# Editing an antibody against ribosomal protein eL20

The surface this antibody covers on archaeal large ribosomal subunit protein eL20 takes in the C-terminal tail, a neighbouring hydrophobic patch near the N-terminus, and a rim of charged side chains. The binder is an Fv, made of VH and VL domains.

Target: MKAFKVTGTFQMGRMTQHFSKEVISKDKNGATETILSDLGSKHKVKRYQISIKEVVELKPEDITDTIVSHKLGEI

Starting design: VH: QVQLVQSGAEVKKPGASVKVSCKASGYTSDNVVYSWVRQAPGQGIEWMGWIYVLFDLTNYAQKVQGRVTMTTDRSTSTAYMDLRSLRSDDTAVYYCARRPVPDYYTEEPRESTAVWGQGTTVTVSS VL: DVVMTQSPLSLPVTLGQPASISCRSSQSVVDSDGDTLLNWFQQRPGQSPRRLIYKASNRSSGVPDRFSGSGSGTDFTLKISRVEAEDVGFYYCMQYNQPPNTFGGGTKVEIK

Structure prediction before any mutation:
């Protein structure tokens, strides 16, 4: 299991929205699929409206507060 | 399913330390977070912190920062919470909770429910 | 810290009747993705806490459908449509949008 940073854009009406998200996955494909499903569910965008710019494996020291600070702590 | 068994009750004097263990059994993985909370007698639940096993990352509540260390032993699937410089207001039942971190390839549902230990009573008195 | 205020502190109910528990947060518990990061817990006497509701309104697996959560922003409600004897205990809301995670003070449900 690894941490990935996934960046890209999606269309929200006539606006282009940028995103940057960190996810845990076995590989880059799993990271990409997690983000595509999440954006589709939350923003009601189709996969063709989403453009993945970058999928980068993170070292532990590069993991931002988003993973560390609040969503990992859910119980 | 996974079960958590915590170490037994402890009675300590002020200034001492306590180390509570939380052993996981069943099919387990390292892509998990252990959270620790406590509940003083007759009081509500207070969050203490968590440890993400896979990356050995910790996050502690400010109230206990500097006095707490959370660790794991992957070979025994056991989480530990070590609380130092004990005071009488540290008297509480201490709970561990374990939650898997969702992943695209895992068989676990994307929604995951934490499993809780049975609690460990720590009494601090002179 | 985000302060979670529950009311009432004590809720005596008659078996088979509805119960309603309020939780208010001092700040929004909605994240940048629009998820409401608020969970509800039940703690039966002598037992560990158990999650009932996640993300304000979703029932956890194995939780009876008489439990429901609602609300948005800062104002949330847990409802039990028909209270059963096994529902006696303490109920807590928790936010995890802003560190540190914080719990409400709890609501004791008891049969009158």
């Amino acid at each position: 299991m690894k941490a990935f940073k996934v960046t890209g854009t999606f269309q929200m009406g006539r606006m282009t929205q940028h995103f940057s998200k960190e996810v845990i996955s076995k590989d880059k494909n799993g990271a990409t699929e997690t983000i595509l499903s999440d954006l589709g569910s939350k923003h009601k965008v189709k996969r063709y409206q989403i453009s993945i710019k970058e999928v980068v494996e993170l070292k532990p020291e590069d993991i931002t507060d988003t993973i560390v600070s609040h969503k990992l702590g859910e119980i | 399913q996974v079960q958590l068994v915590q170490s037994g009750a402890e009675v300590k004097k002020p200034g001492a330390s306590v180390k509570v263990s939380c052993k996981a059994s069943g099919y387990t993985s390292d892509n998990v977070v252990y959270s620790w909370v406590r509940q003083a007698p007759g009081q509500g639940i207070e969050w203490m912190g968590w440890i993400y096993v896979l990356f050995d990352l910790t996050n502690y509540a400010q109230k206990v920062q500097g006095r707490v260390t959370m660790t794991t032993d992957r070979s025994t699937s056991t989480a530990y919470m070590d609380l130092r410089s004990l005071r009488s207001d540290d008297t509480a039942v201490y709970y561990c909770a374990r939650r898997p971190v969702p992943d695209y390839y895992t068989e676990e549902p994307r929604e995951s429910t934490a499993v809780w230990g049975q609690g460990t009573t720590v009494t601090v008195s002179s | 810290d985000v302060v979670m205020t529950q009311s009432p502190l004590s809720l005596p109910v008659t078996l088979g009747q509805p119960a309603s528990i309020s939780c208010r947060s001092s700040q929004s518990v909605v994240d940048s993705d629009g998820d409401t990061l608020l969970n509800w817990f039940q703690q039966r006497p002598g037992q560990s806490p158990r999650r009932l509701i996640y993300k304000a309104s979703n029932r956890s697996s194995g939780v009876p459908d008489r439990f429901s959560g609602s609300g948005s922003g800062t104002d949330f409600t847990l409802k039990i449509s028909r209270v059963e004897a096994e529902d006696v205990g303490f109920y807590y809301c928790m936010q995890y949008n802003q560190p540190p995670n914080t719990f409400g003070g709890g609501t004791k449900v008891e049969i009158k």

Structures are computed, as is every judgement that an edit strengthens, weakens or preserves binding; nothing is measured. Each candidate is made from the template, the best design so far, and compared with it. Binder residues are marked VH or VL, and unmarked residues are the target's. Numbering runs sequentially along each chain, without an antibody scheme.

1. We begin with leucine in place of VL Asn101, which hydrogen-bonds from CDR-L3 to the backbone of Gly73. Predicted binding is about the same, and the template stays. Leucine rests against that glycine, so packing may make up for the lost bond.

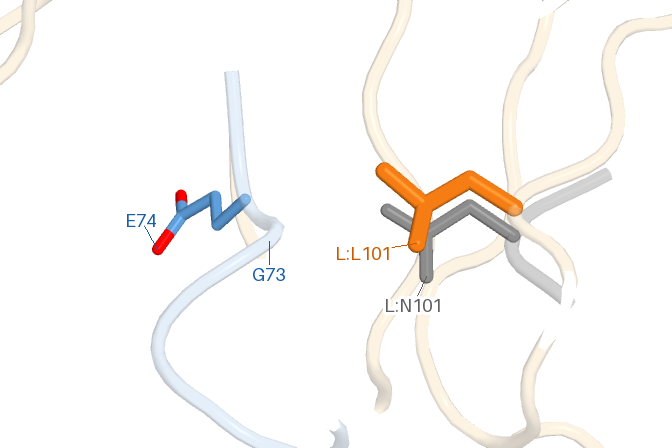
Leucine (new, orange) in place of VL Asn101 (old, gray), with the target's Gly73 and Glu74 in blue. Dashes in these pictures mark polar contacts in a single prediction; a bond that most other predictions lack is treated as absent in the text.

2. Next is arginine in place of VH Tyr52, whose ring lies against Ile24 and Leu72 from CDR-H2. The predicted effect is negative, so tyrosine stays. No reliable pose emerges, but a flexible, charged side chain is plausibly a poor partner for two hydrophobic residues.

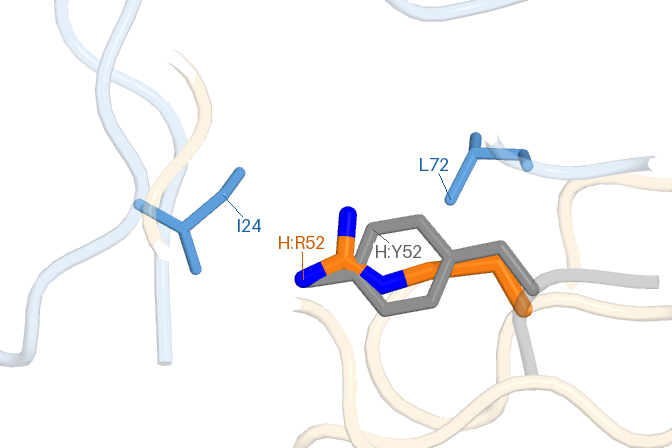
Arginine in place of VH Tyr52, with target Ile24 and Leu72.

3. This candidate has tyrosine in place of VH Leu54, leucine in place of VH Tyr104 and tryptophan in place of VL Asp35. The first of the old residues touches Met1, the second meets Gly30 and Glu33, and the third forms a salt bridge with Lys42. Predicted affinity is lower, and none is kept. Trading a salt bridge for bulk may contribute, though the pose is uncertain and the edits cannot be separated.

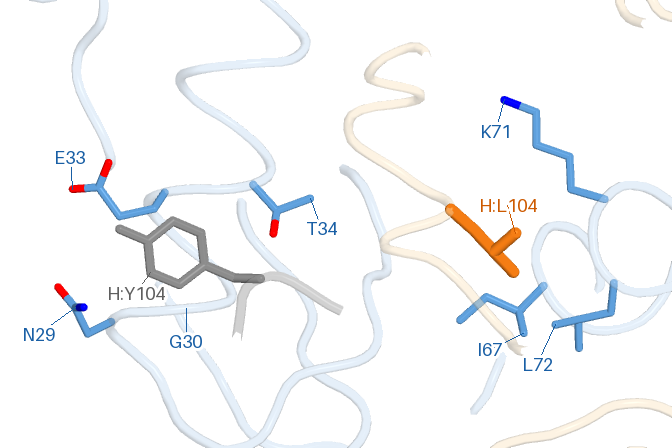
Leucine in place of VH Tyr104, laid onto the earlier pose, near target Gly30, Glu33 and Thr34.

4. Now consider glutamine in place of VH Asn59, which has no steady target contact, and serine in place of VL Leu37, which leans on Lys71 from CDR-L1. The predicted effect is neutral, and the template stands. Glutamine grazes Ser69 and serine grazes His70, suggesting that leucine's contact is dispensable in this pairing.

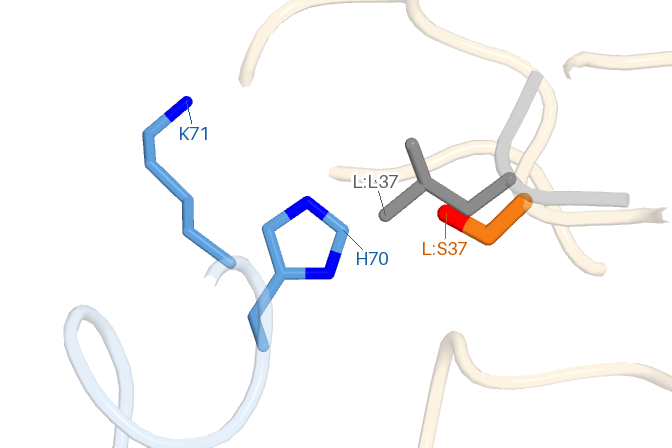
Serine in place of VL Leu37, with target His70 and Lys71.

5. In CDR-H3 we have glutamine in place of VH Asp103, which touches Met1. Predicted affinity is essentially unchanged, and the edit is not kept. Glutamine meets Ile24 and hydrogen-bonds to its backbone, while VH Tyr104 leaves Gly30 and Glu33, and VH Tyr105 leaves Lys26. Gains and losses may cancel.

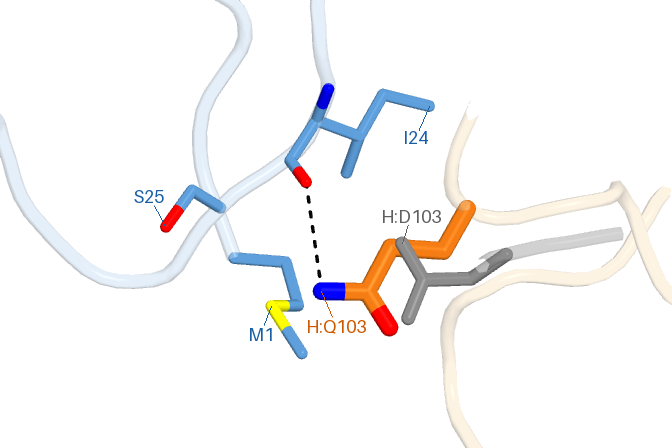
Glutamine in place of VH Asp103, the old binder laid onto the new pose, with target Met1, Ile24 and Ser25.

6. Here asparagine in place of VH Tyr105 comes with tyrosine in place of VL Asn39. The old tyrosine lies along Lys26, Asp27 and Gly30 and hydrogen-bonds to Asp27 and Asn29; the old asparagine bonds to Glu74 and the Ile75 backbone. Predicted binding is weaker, and both are dropped. A large ring might crowd the tail, but there is no dependable pose to show it, and either edit could be responsible.

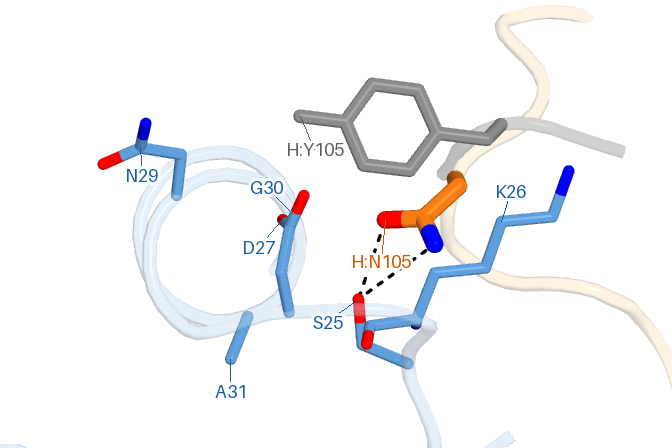
Asparagine in place of VH Tyr105, with target Lys26, Asp27, Asn29 and Gly30.

7. This pair is aspartate in place of VH Asn31, which brushes Met1 and Ile24, and isoleucine in place of VL Asp31, which forms a salt bridge with Lys71. The candidate has lower predicted affinity and is set aside. Removing the lysine's charged partner is one possible cause, though the pose is unresolved and neither edit is tested alone.

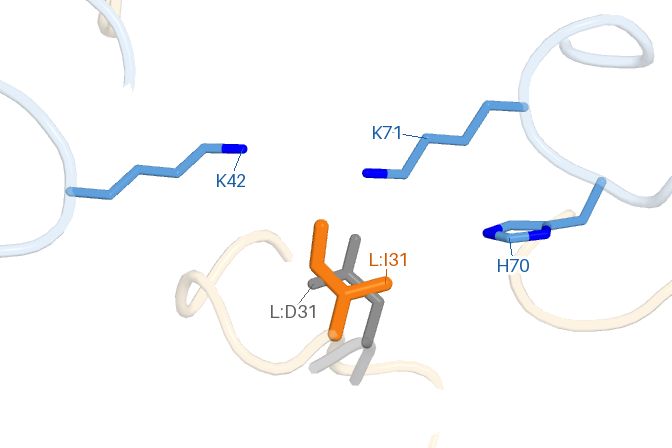
Isoleucine in place of VL Asp31, laid onto the earlier pose, with target Lys42, His70 and Lys71.

8. Back in CDR-H3, we have lysine in place of VH Asp103, which touches Met1, and proline in place of VH Tyr105, which lies along the stretch from Lys26 to Gly30. The predicted effect is positive, and this becomes the template. The pose shifts: proline sits against Val23, Asp38 and Ile67, while lysine only skims Thr34. VH Tyr104 moves onto Thr34 and VH Thr106 hydrogen-bonds to Asp38, although VL Asp33 loses its salt bridge with Lys42. Proline restricts the backbone and may settle the loop in a better position, but the gain belongs to the pair.

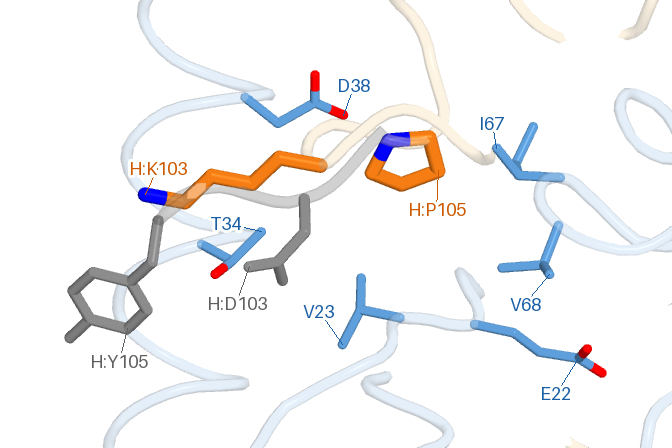
Proline in place of VH Tyr105 and lysine in place of VH Asp103, the old binder laid onto the new pose, with target Val23, Thr34, Asp38 and Ile67.

9. Take asparagine in place of VH Arg99, which reaches from CDR-H3 to hydrogen-bond with the backbone of Lys71 and Glu74 and lies against the latter. Binding is predicted to be weaker, so arginine remains. The candidate cannot be placed with confidence; asparagine is probably too short to make the same bonds.

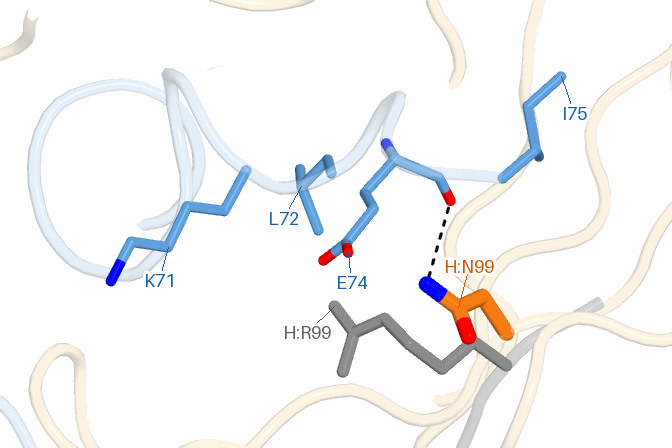
Asparagine in place of VH Arg99, with target Lys71, Leu72, Glu74 and Ile75.

10. Now comes leucine in place of VH Lys103, which skims Thr34, with serine in place of VL Asn101, which touches Gly73 and bonds to its backbone. Predicted affinity is higher, and both enter the template. Leucine meets Ile24, and serine preserves the backbone bond. VH Ser35 and VL Phe103 gain contact with Ile75 and VL Asp33 bonds to Ser69, while VH Thr106 lets go of Asp38. Added packing may explain the gain, without singling out either edit.

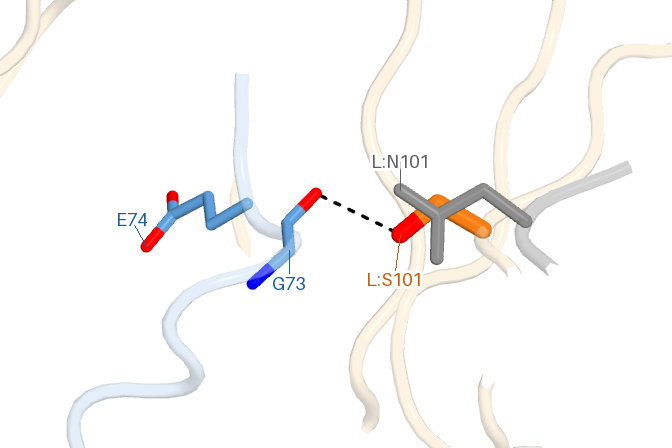
Serine in place of VL Asn101, with target Gly73 and Glu74.

11. Around the tail's tip we have threonine in place of VH Ser35, which touches Ile75, and phenylalanine in place of VL Asn39, which hydrogen-bonds to Glu74 and the Ile75 backbone. The predicted effect is strongly negative, and the template stays. Threonine keeps Ile75 and adds a bond to the Gly73 backbone, whereas phenylalanine simply lies against Glu74. Leaving that carboxylate beside a ring with no hydrogen-bond donor seems the likelier cost, though the edits are not separated.

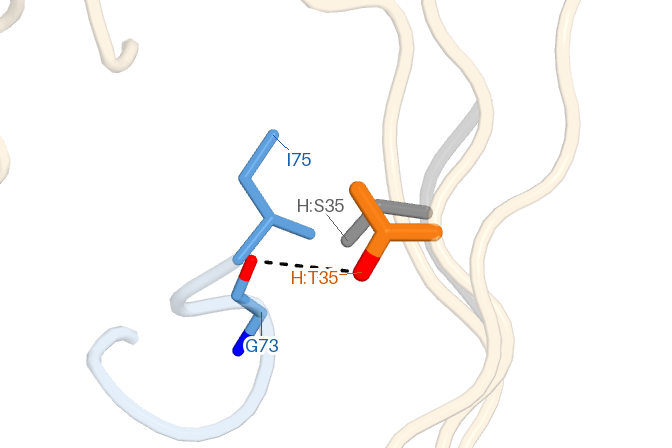
Threonine in place of VH Ser35, the old binder laid onto the new pose, with target Gly73 and Ile75.

12. This candidate carries lysine in place of VL Asn39, the partner of Glu74 and Ile75, and aspartate in place of VL Ser101, which bonds to the Gly73 backbone. Predicted binding is much weaker, and neither is kept. With no trustworthy pose, we can only infer that lysine is too long for this site, or that aspartate is repelled by nearby Glu74.

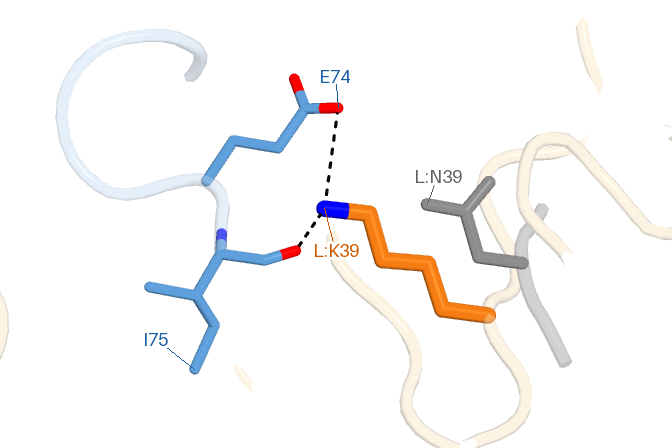
Lysine in place of VL Asn39, with target Glu74 and Ile75.

13. Next is a single edit, aspartate in place of VH Leu103, which rests on Ile24. Predicted binding is stronger, giving a new template. Aspartate touches Met1 instead. Its charge might suit the nearby amino terminus, but no salt bridge appears, and the contacts do not really explain the gain.

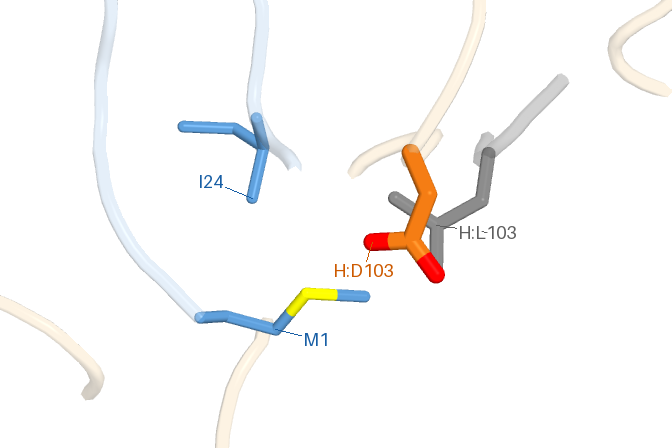
Aspartate in place of VH Leu103, with target Met1 and Ile24.

14. We now have histidine in place of both VH Arg99, which bonds to the backbone of Lys71 and Glu74, and VH Asp103, which touches Met1. Predicted affinity is far lower, and both are discarded. In a shifted pose, VH His99 meets Lys71 without those bonds, VH His103 meets Ile24, and VH Tyr52 leaves Leu72. Candidate 9 makes the loss of arginine the likelier cause, though the other edit may contribute.

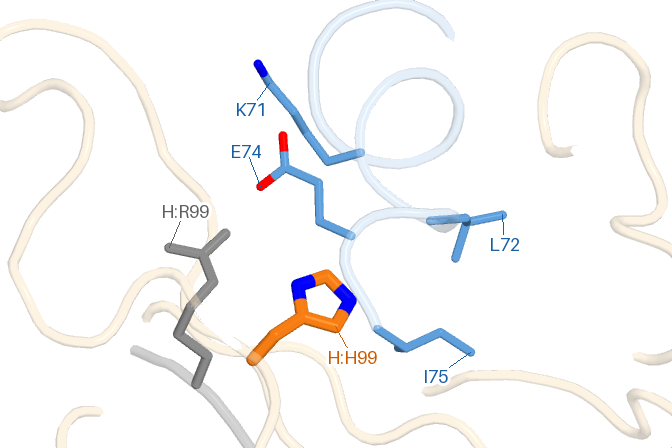
Histidine in place of VH Arg99, with target Lys71, Leu72, Glu74 and Ile75.

15. Three edits come together: leucine in place of VH Asp103, which touches Met1; leucine in place of VL Asn97, which brushes Lys71; and asparagine in place of VL Ser101, which bonds to the Gly73 backbone. Their predicted effect is positive, and all join the template. VH Leu103 spans Met1 and Ile24, VL Leu97 hydrogen-bonds to Lys71 through its own backbone, and VL Asn101 keeps the Gly73 bond. Since candidate 13 favors aspartate over leucine at VH 103, the VL edits may supply the gain, perhaps by adjusting CDR-L3, but neither is isolated.

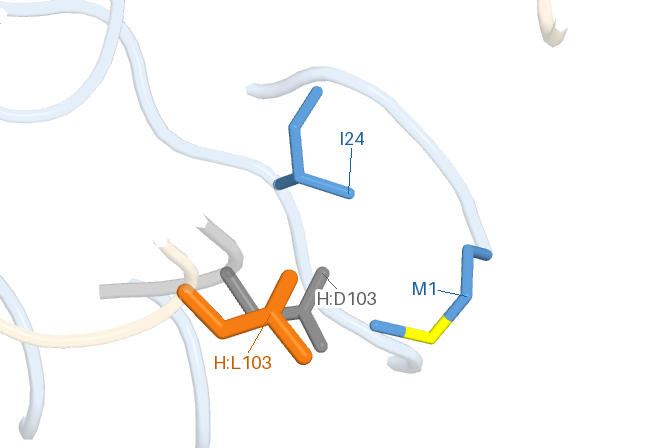
Leucine in place of VH Asp103, with target Met1 and Ile24.

16. Within CDR-H3, consider lysine in place of VH Arg99, arginine in place of VH Pro100 and serine in place of VH Thr106. The old arginine now bonds to His70 and the backbone of Lys71, Leu72 and Glu74; the other two have no steady contact. Predicted affinity holds about level, so the template is retained. Lysine touches His70 and forms a salt bridge with Glu74, the new arginine grazes His70, and serine bonds to Asp38. These interactions may compensate for the lost backbone bonds.

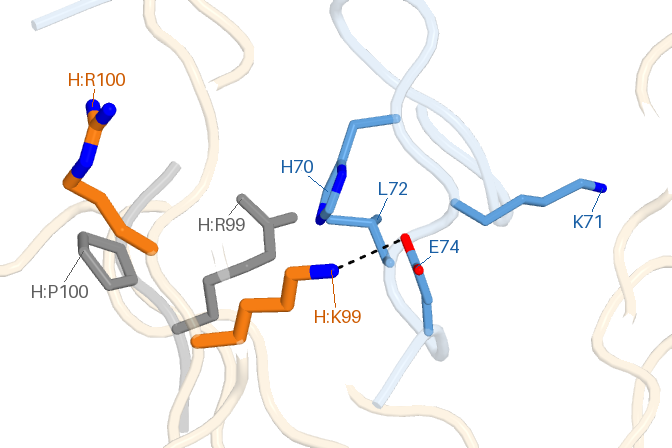
Lysine in place of VH Arg99 and arginine in place of VH Pro100, with target His70, Lys71, Leu72 and Glu74.

17. In CDR-L1 we have valine in place of VL Leu37, which leans on Lys71. Binding is predicted to be far weaker, and leucine stays. Valine meets His70 as the pose shifts, and VH Trp50, VH Val101 and VH Pro102 lose Gly73, Ile67 and His70 respectively. Shortening alone is an unlikely explanation, because serine is tolerated in candidate 4. Valine's branch next to the backbone may fit poorly, or this template may be more sensitive here.

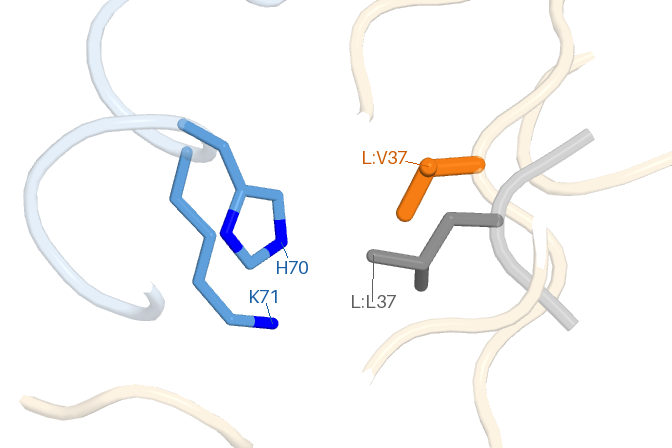
Valine in place of VL Leu37, with target His70 and Lys71.

The best design overall is candidate 15, with a confidently modelled interface and far stronger predicted binding than the start. Its net edits are leucine in place of VH Asp103, proline in place of VH Tyr105 and leucine in place of VL Asn97.

Final design: VH: QVQLVQSGAEVKKPGASVKVSCKASGYTSDNVVYSWVRQAPGQGIEWMGWIYVLFDLTNYAQKVQGRVTMTTDRSTSTAYMDLRSLRSDDTAVYYCARRPVPLYPTEEPRESTAVWGQGTTVTVSS VL: DVVMTQSPLSLPVTLGQPASISCRSSQSVVDSDGDTLLNWFQQRPGQSPRRLIYKASNRSSGVPDRFSGSGSGTDFTLKISRVEAEDVGFYYCMQYLQPPNTFGGGTKVEIK

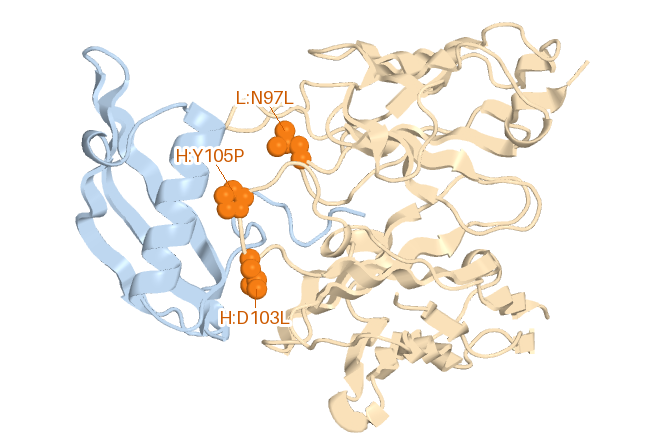
The whole final complex, with the target pale blue, the binder pale orange and side chains that differ from the start as orange spheres.

So what does this target want? The predictions favor a polar grip on its tail. VH 99 suits a long, positive side chain: arginine bonds along the tail's backbone, and lysine is tolerated alongside other edits. VL Asn39, VL Tyr96 and VL Arg51 supply hydrogen bonds and a salt bridge to Glu74, while asparagine or serine at VL 101 bonds to Gly73. Nearby, VL Asp33 and VL Asp35 pair with Lys21 and Lys42.

Around that grip, the predictions favor hydrophobic packing. VH Val33, VH Trp50, VH Tyr52 and VH Val101 surround Leu72; VH Trp116, VL Phe41 and VL Met94 cradle Ile75; and VH Phe55 covers Ile24, Pro60 and Ile63. Proline at VH 105 is present in every improved template, though never tested alone, while VH 103 accepts varied chemistry depending on context.

The predictions argue against arginine at VH 52, shorter side chains at VH 99 and valine at VL 37. They also suggest avoiding aromatics or lysine at VL 39, where every replacement, always paired with another edit, comes with weaker predicted binding.